# Side-chain swaps in a minibinder for an antibiotic biosynthesis monooxygenase

The target is an antibiotic biosynthesis monooxygenase from Actinomycetes.

Target sequence: MYTFINRFTVSGDAAEFEGLLGKITEYMSRQPGFRSYKLYRSSNDPKVYVETAEWDDGGSHKQAVGRDGFRALVGPVMKLATAEPGPFELVSQQVG

Starting binder: SEEEEEEEEIYVLEIMAQFFLAAYPEVAEEDDEGAEHFRRQFAEFKRRFEKAAKKHPSNKRLRRLLALLNQA

Folding the sequences together gives this model.
């Protein structure tokens, strides 16, 4: 399992940013290996968002971002925000 | 490990390079605040990518991507 986490600092319109991420997420949800997605907005700084996505493996994620469907959407996002992406491993999980 | 951290960093840099290269032709010449923000990010990223490529001179993929980034 491969976890992708990306921290955004939004400098443009937040509603437009959220709309674009929604389009990207819809595209990603149809790609091989996609498992789940969450988008968080910081309660302390409304310009800060964090997305988390789960994939079968890093290859599946890399292939998804390499296809034209994703590449057509990333430009507008990069105009509205700065991204700090990174890969993560699940170390532990508890469910209450 | 240090090797796993470098491989993960290289992976992220490759993904971001593909993002910038895909976006650049449509965004870089626009005359608005978003495009200026993009151009600043791109310039900063090129510096970061160049430093990483110098650390891995035998990595052909990094060299190819650096050449593409410098052409943009």
């Amino acid at each position: 399992m491969y976890t992708f986490i990306n921290r955004f600092t939004v400098s443009g319109d937040a509603a437009e940013f959220e709309g674009l991420l929604g389009k990207i997420t819809e595209y990603m949800s149809r790609q091989p290996g996609f498992r789940s997605y969450k988008l968080y907005r910081s309660s302390n700084d409304p310009k800060v968002y964090v997305e988390t996505a789960e994939w079968d493996d890093g290859g599946s994620h890399k292939q998804a971002v390499g296809r034209d469907g994703f590449r057509a959407l990333v430009g507008p996002v990069m105009k509205l925000a700065t991204a700090e992406p990174g890969p993560f491993e699940l170390v532990s999980q508890q469910v209450g | 490990s240090e090797e796993e951290e470098e491989e993960e960093e290289i992976y992220v840099l490759e993904i971001m390079a593909q993002f910038f290269l895909a976006a650049y032709p449509e965004v870089a010449e626009e005359d608005d605040e978003g495009a200026e923000h993009f151009r600043r990010q791109f310039a900063e990223f090129k510096r970061r990518f160049e430093k990483a490529a110098k650390k891995h001179p035998s990595n052909k993929r990094l060299r190819r991507l650096l050449a593409l980034l410098n052409q943009a």

All structures and outcomes here are computed predictions, untested by experiment.

Variant 1. Asp32Glu, in the binder's loop after helix 1, ranks worse than the starting design, which remains the reference for comparison. Asp32 forms a salt bridge with the target's Lys79, whereas the variant cannot be placed reliably on the target. The charge is unchanged, so side-chain length probably matters here.

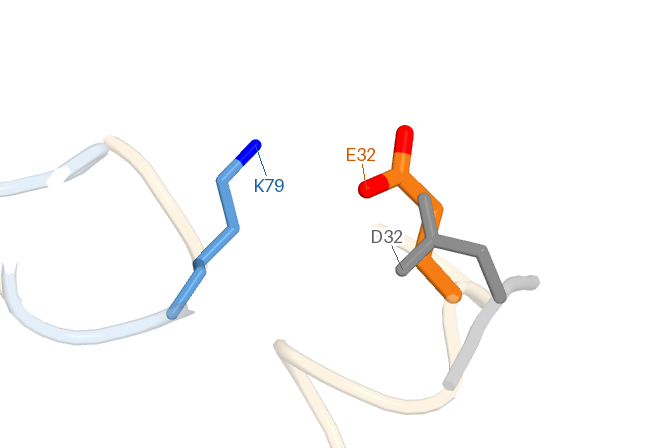
Asp32Glu beside target Lys79, with the old side chain gray, the new one orange and the target blue. These views use one predicted model apiece and draw its polar contacts as dashes; a bond that most other predictions lack is treated as absent in the text.

Variant 2. With Tyr11Asp, Ile15Leu and Glu26Val in helix 1, the binder is predicted to bind more tightly. Asp11 gives up tyrosine's packing and hydrogen bonds around target Lys62, and Val26 only grazes the surface. Position 15 shifts from target Lys62 and Val65 to Phe4, His61 and Pro85, a largely nonpolar patch that may suit leucine's shape. All three swaps enter the new reference.

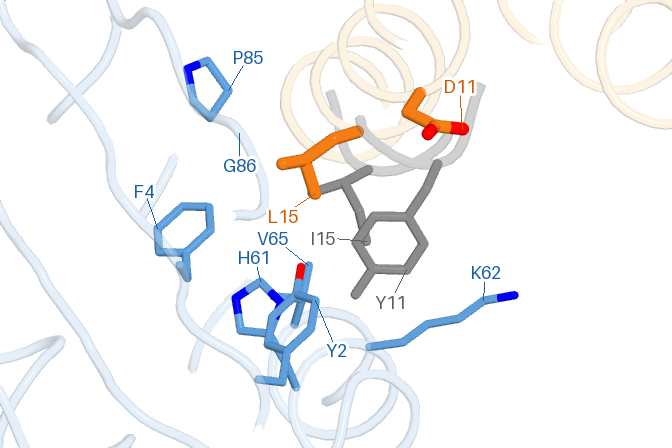
Ile15Leu and Tyr11Asp near target Tyr2, Phe4, His61, Lys62 and Pro85.

Variant 3. Phe19Val, Ala22Asp, Ala23Leu and Val27Asp make a poorer predicted binder. Phe19 spans a hydrophobic target patch including Phe70, Val74 and Met78, while valine reaches only Val74. The aspartates pair with target Arg71 and Lys79, but the binder's Asp32 loses its own bridge to Lys79, which may contribute.

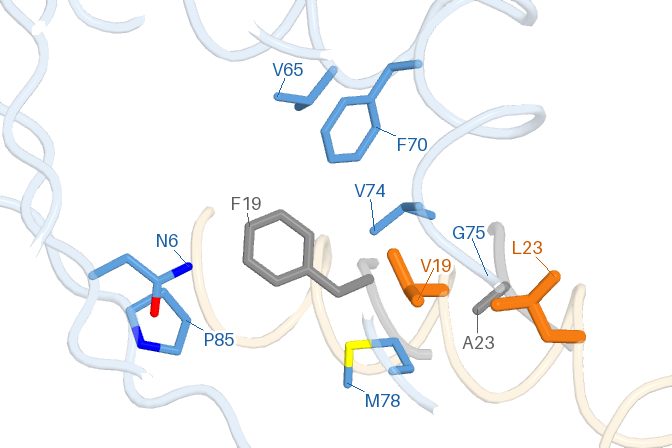
Phe19Val and Ala23Leu with target Phe70, Val74, Gly75 and Met78.

Variant 4. Phe19Met, Pro25Glu and Glu30Gln leave the ranking about the same. Met19 keeps target Phe70 and Val74, and Gln30 replaces a salt bridge to target Lys79 with a hydrogen bond. A new bridge from Glu25 to target Arg71 may offset any losses.

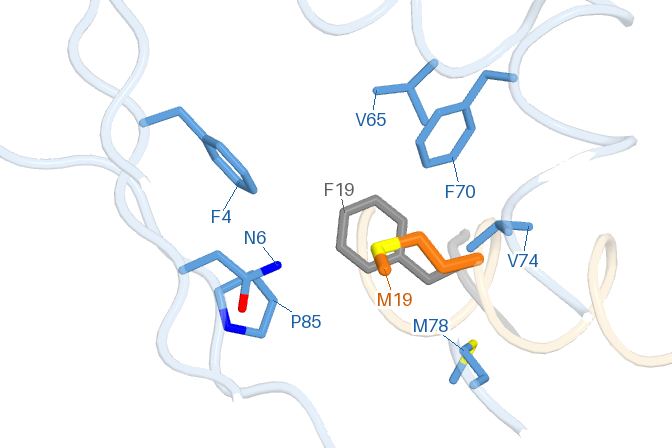
Phe19Met among target Phe4, Phe70, Val74 and Met78.

Variant 5. Predicted binding is about level after Gln18Glu, Phe19Met and Ser58Gly. Methionine now rests on target Val74 and Met78, covering less than phenylalanine does. Glu18 only brushes target Arg71, and loop position 58 makes no lasting contact either way. Variant 2 is still the reference.

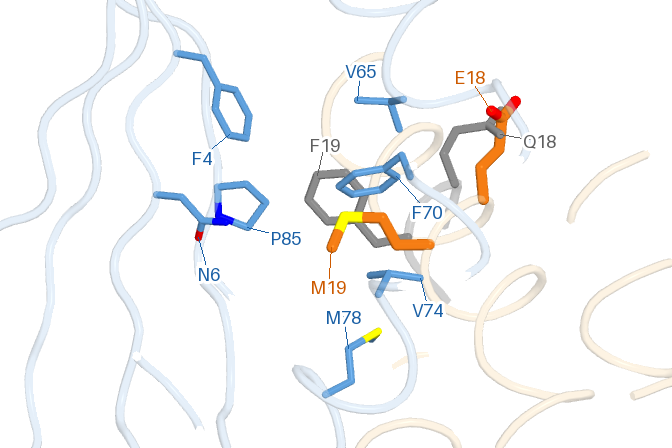
Phe19Met and Gln18Glu with target Phe70, Val74, Met78 and Pro85.

Variant 6. Val27Ile, His37Arg, Phe38Asp and Gln41Pro rank far worse, with no dependable binding pose. In the reference's helix 2, Phe38 lies against target Met78, and Gln41 hydrogen-bonds to the target backbone at Met78 and Ala81. A charge at a greasy contact and a proline within a helix are both plausible causes.

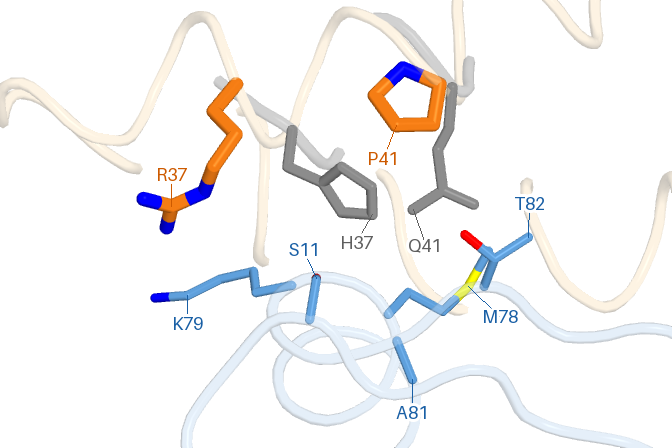
His37Arg and Gln41Pro overlaid on the reference pose, near target Met78, Ala81 and Thr82.

Variant 7. Combining Leu15Phe, Ala23Ile and Ala35Gly gives a much poorer predicted binder, whose placement is uncertain. Leu15 normally nestles against target Phe4, His61 and Pro85, and Ala23 against target Val74. Larger side chains may crowd these sites, while glycine may loosen helix 2.

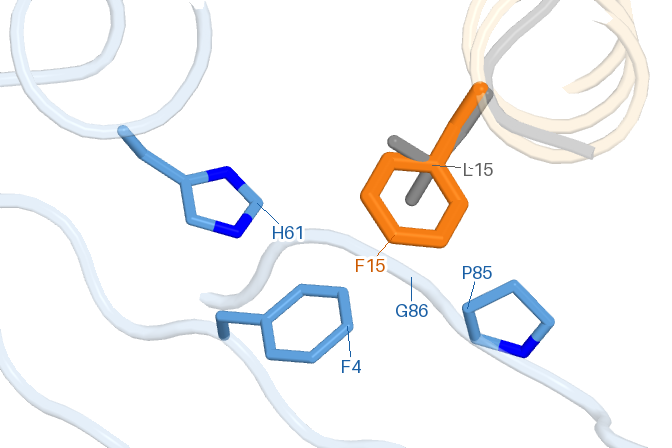
Leu15Phe overlaid on the reference pose, beside target Phe4, His61 and Pro85.

Variant 8. Tyr24Ala, Gly34Leu, His37Asn and Gln41Glu rank about even with the reference and are not kept. Leu34 reaches from helix 2 to target Ser11, Gly12 and Lys79, where glycine offers almost nothing. Glu41 stays against target Thr82 but loses glutamine's backbone hydrogen bonds, so gains and losses may cancel.

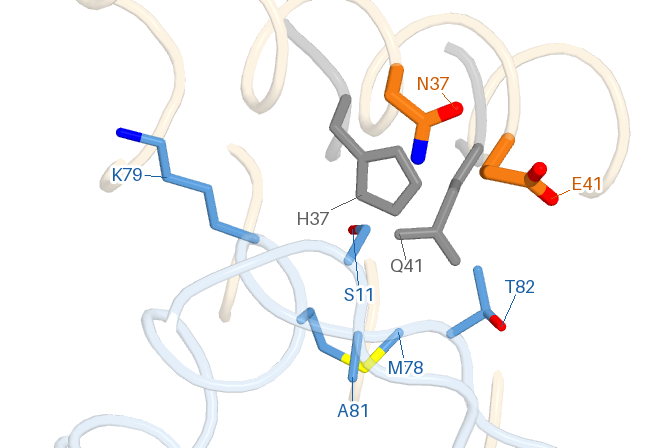
Gln41Glu and His37Asn near target Ser11, Met78, Ala81 and Thr82.

Variant 9. Phe19Ala, Leu21Ala and Ala23Gly make little difference to predicted binding. Nearly all the packing at position 19 disappears, while the binder's Phe38 picks up target Gly75 and Lys79. The ring at 19 is apparently dispensable here, so lost bulk alone is unlikely to explain variant 3.

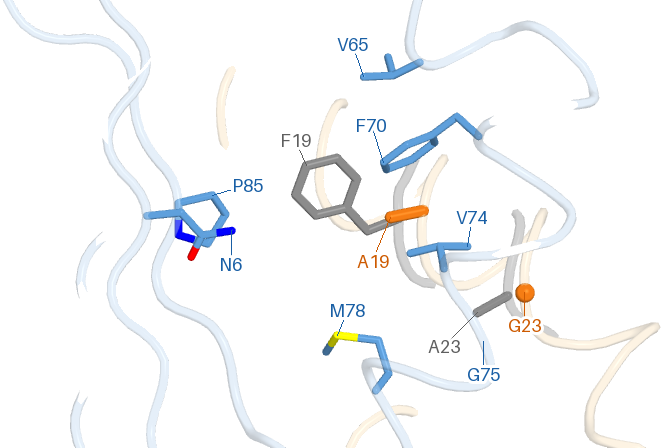
Phe19Ala and Ala23Gly with target Phe70, Val74, Gly75 and Met78.

Variant 10. A binder carrying Phe19Lys, Ala23Met and Ala35Glu is predicted to bind much more weakly, and finds no convincing pose. Lysine brings a charge to the hydrophobic patch around target Phe70 and Val74, probably a greater cost than leaving it uncovered. Methionine may also be too large where Ala23 meets target Val74.

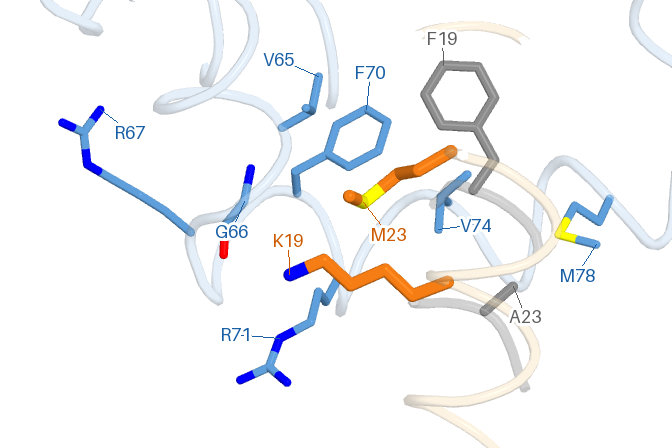
Phe19Lys and Ala23Met near target Phe70, Arg71, Val74 and Met78.

Variant 11. Phe20Tyr, Ala23Gly, Gly34Leu and His37Asn rank far better and together become the reference. Tyr20 keeps the aromatic contact with target Met78, and Leu34 again reaches target Ser11, Gly12 and Lys79. Gly23 and Asn37 sit lightly on the surface, while binder Asp11 gains a salt bridge to target Lys62. Every swap but Phe20Tyr has appeared in a neutral variant, so either tyrosine or the combination may be responsible.

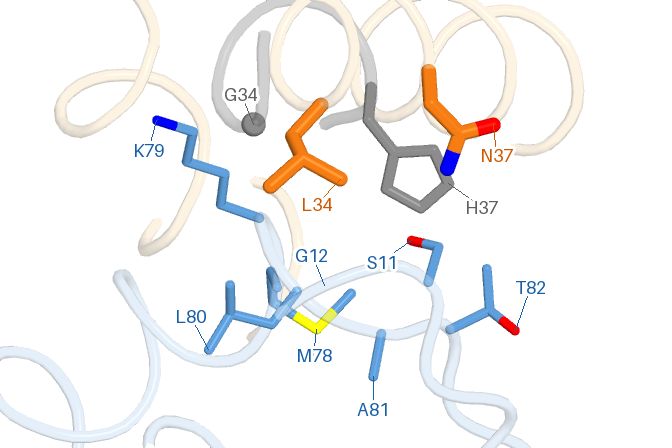
Gly34Leu and His37Asn beside target Ser11, Gly12 and Lys79.

Variant 12. Phe19Met alone yields a better predicted binder and is carried forward. Methionine retains target Phe70, Val74, Met78 and Pro85, letting go of Ala83, and the binder's Leu15 now reaches Phe70 too. A flexible chain may let helix 1 settle more snugly, though variants 4 and 5 suggest that the benefit depends on the surrounding sequence.

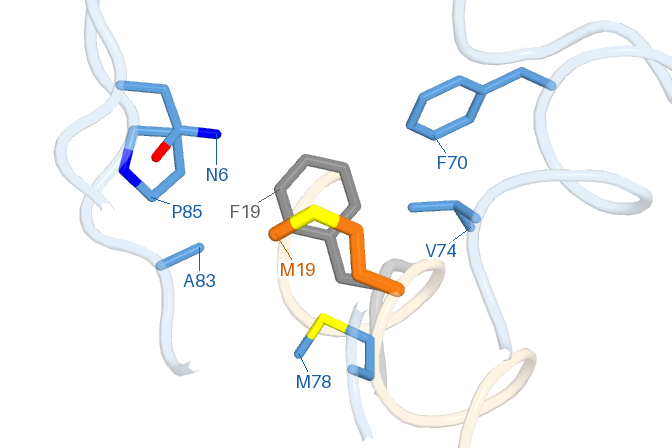
Phe19Met among target Phe70, Val74, Met78, Ala83 and Pro85.

Variant 13. Against this reference, Leu15Ala, Ala22His and Leu34Ile rank far worse, leaving the pose unresolved. Alanine is probably too small to fill leucine's place among target Phe4, Val65, Phe70 and Pro85. Histidine near target Arg71, or a differently branched side chain at binder position 34, could add to the damage.

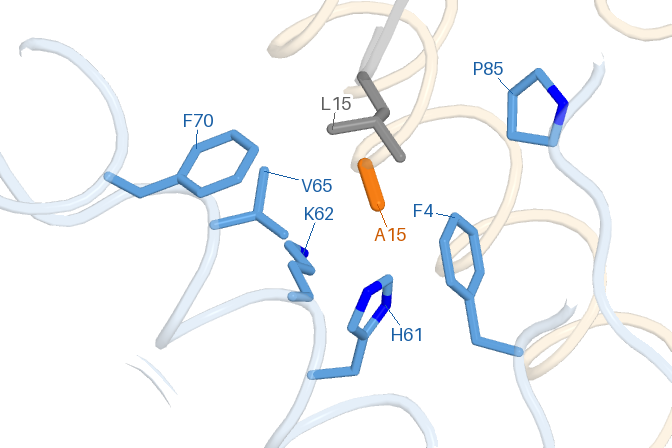
Leu15Ala with target Phe4, Val65, Phe70 and Pro85.

Variant 14. With Glu14Ile, Tyr20Phe and Glu30Ser, the design is predicted to bind more weakly. Ser30 loses the salt bridge to target Lys79, and Ile14 drops a faint contact with target Lys62. Phe20 still meets target Met78, so the lost bridge is the most visible explanation, although tyrosine's hydroxyl could matter too.

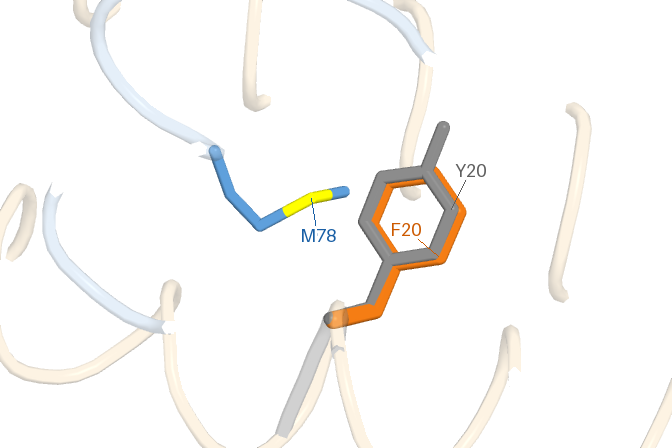
Tyr20Phe beside target Met78.

Variant 15. Gln41Glu on its own ranks about the same, and the reference keeps glutamine. The two similarly shaped side chains both lean on target Thr82, and the added charge seems tolerated.

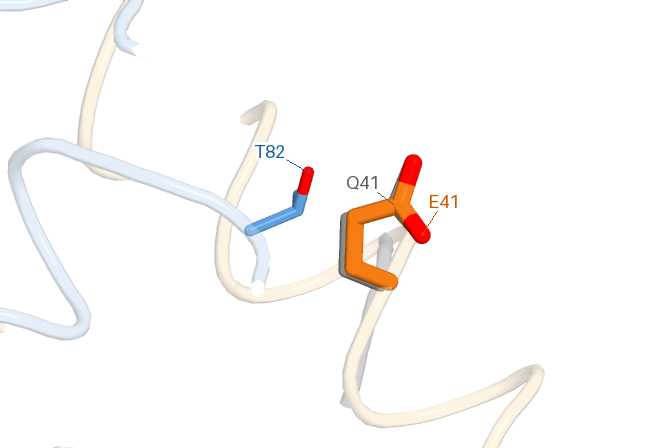
Gln41Glu next to target Thr82.

Variant 16. Leu15Ala, Gln41Met and Arg61Val produce a far poorer predicted binder with no trustworthy pose. Removing helix 3's Arg61 should ease repulsion from target Lys62, and methionine might still cover target Thr82. The swap shared with variant 13 points to lost Leu15 packing, though neither variant isolates it.

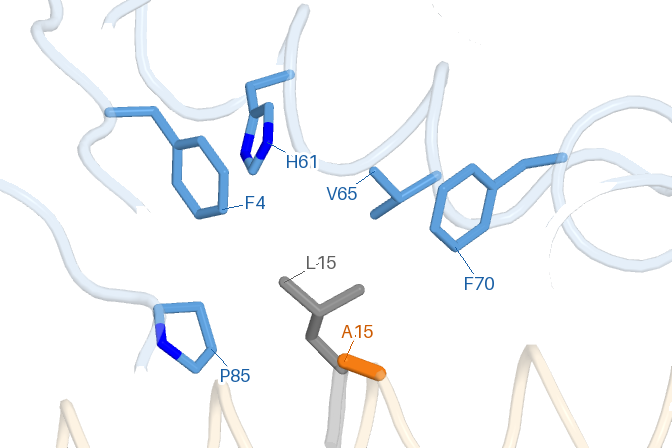
Leu15Ala overlaid on the reference pose, among target Phe4, Val65, Phe70 and Pro85.

Variant 17. Asp11Asn, Glu14Thr, Asp32Ala and Arg61Gln rank much worse, and no reliable complex emerges. The swaps remove the charges that pair binder Asp11 with target Lys62 and binder Asp32 with target Lys79. Those bridges may help hold the binder in position.

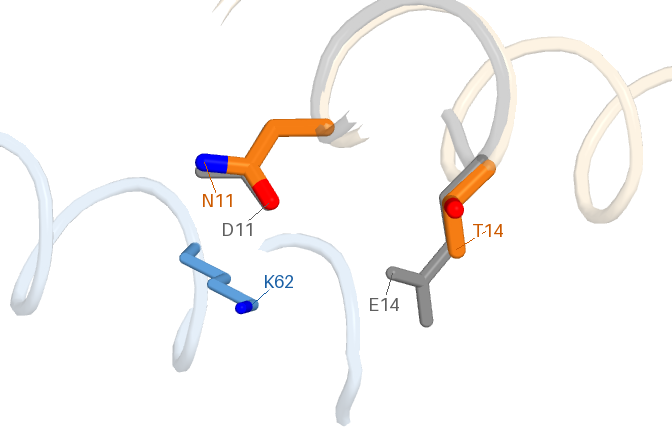
Asp11Asn and Glu14Thr overlaid on the reference pose, near target Lys62.

Variant 18. After Met16Val, Glu30Phe and Leu34Tyr, the binder is predicted to bind far more weakly. Val16 preserves the contact with target Pro85, but Tyr34 keeps only target Ser11. Phe30 lies against target Lys79 with no charge to offer, and the binder's Asp32 bridge disappears as well. Leaving that lysine unpaired is a likely cost.

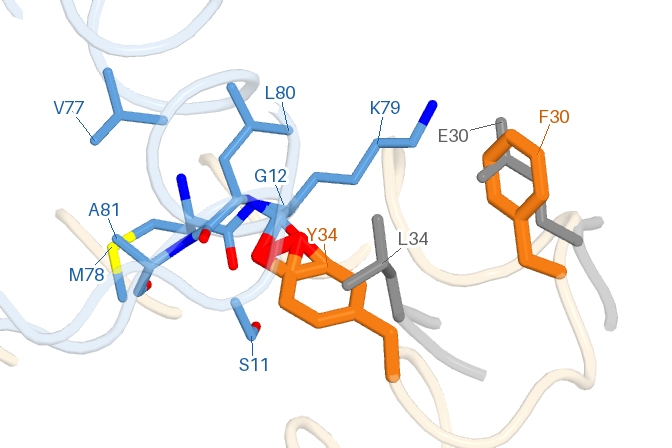
Leu34Tyr and Glu30Phe near target Ser11, Gly12 and Lys79.

The best design overall is variant 12, which ranks far better than the start and has a confidently predicted interface. It carries Tyr11Asp, Ile15Leu, Phe19Met, Phe20Tyr, Ala23Gly, Glu26Val, Gly34Leu and His37Asn.

Final binder: SEEEEEEEEIDVLELMAQMYLAGYPVVAEEDDELAENFRRQFAEFKRRFEKAAKKHPSNKRLRRLLALLNQA

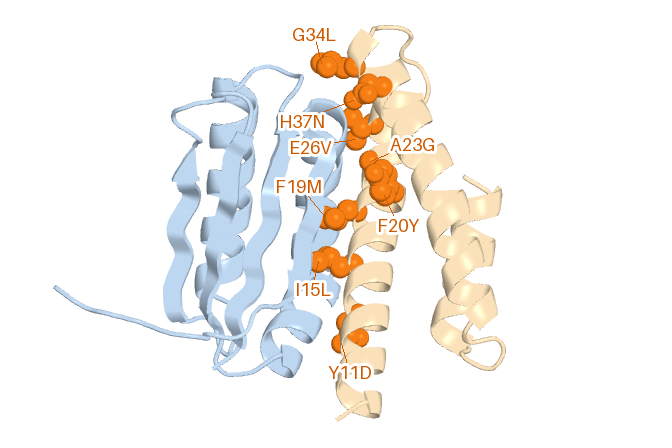
The final complex, with the target pale blue, the binder pale orange and side chains that differ from the start as orange spheres.

The predictions favor a hydrophobic binder face flanked by acidic residues. At its center, leucine at 15 and flexible methionine at 19 cover the target patch formed by Phe4, Val65, Phe70, Val74, Met78 and Pro85. The binder's Val12 and Met16 add packing on target Pro85, its aromatic Tyr20 and Phe38 meet target Met78, and its Leu34 extends to the target's Ser11 and Gly12 loop. Around these, binder Asp11 pairs with target Lys62, and binder Glu30 and Asp32 with target Lys79. Binder position 23 fares best when small, while 41 accepts glutamine or glutamate.

The predictions disfavor lengthening the binder's Asp32. On the less direct evidence of combined swaps, they also argue against alanine or phenylalanine at 15, a charge at 19 or 38, bulk at 23, proline in helix 2, and stripping away the acids that face the target's lysines.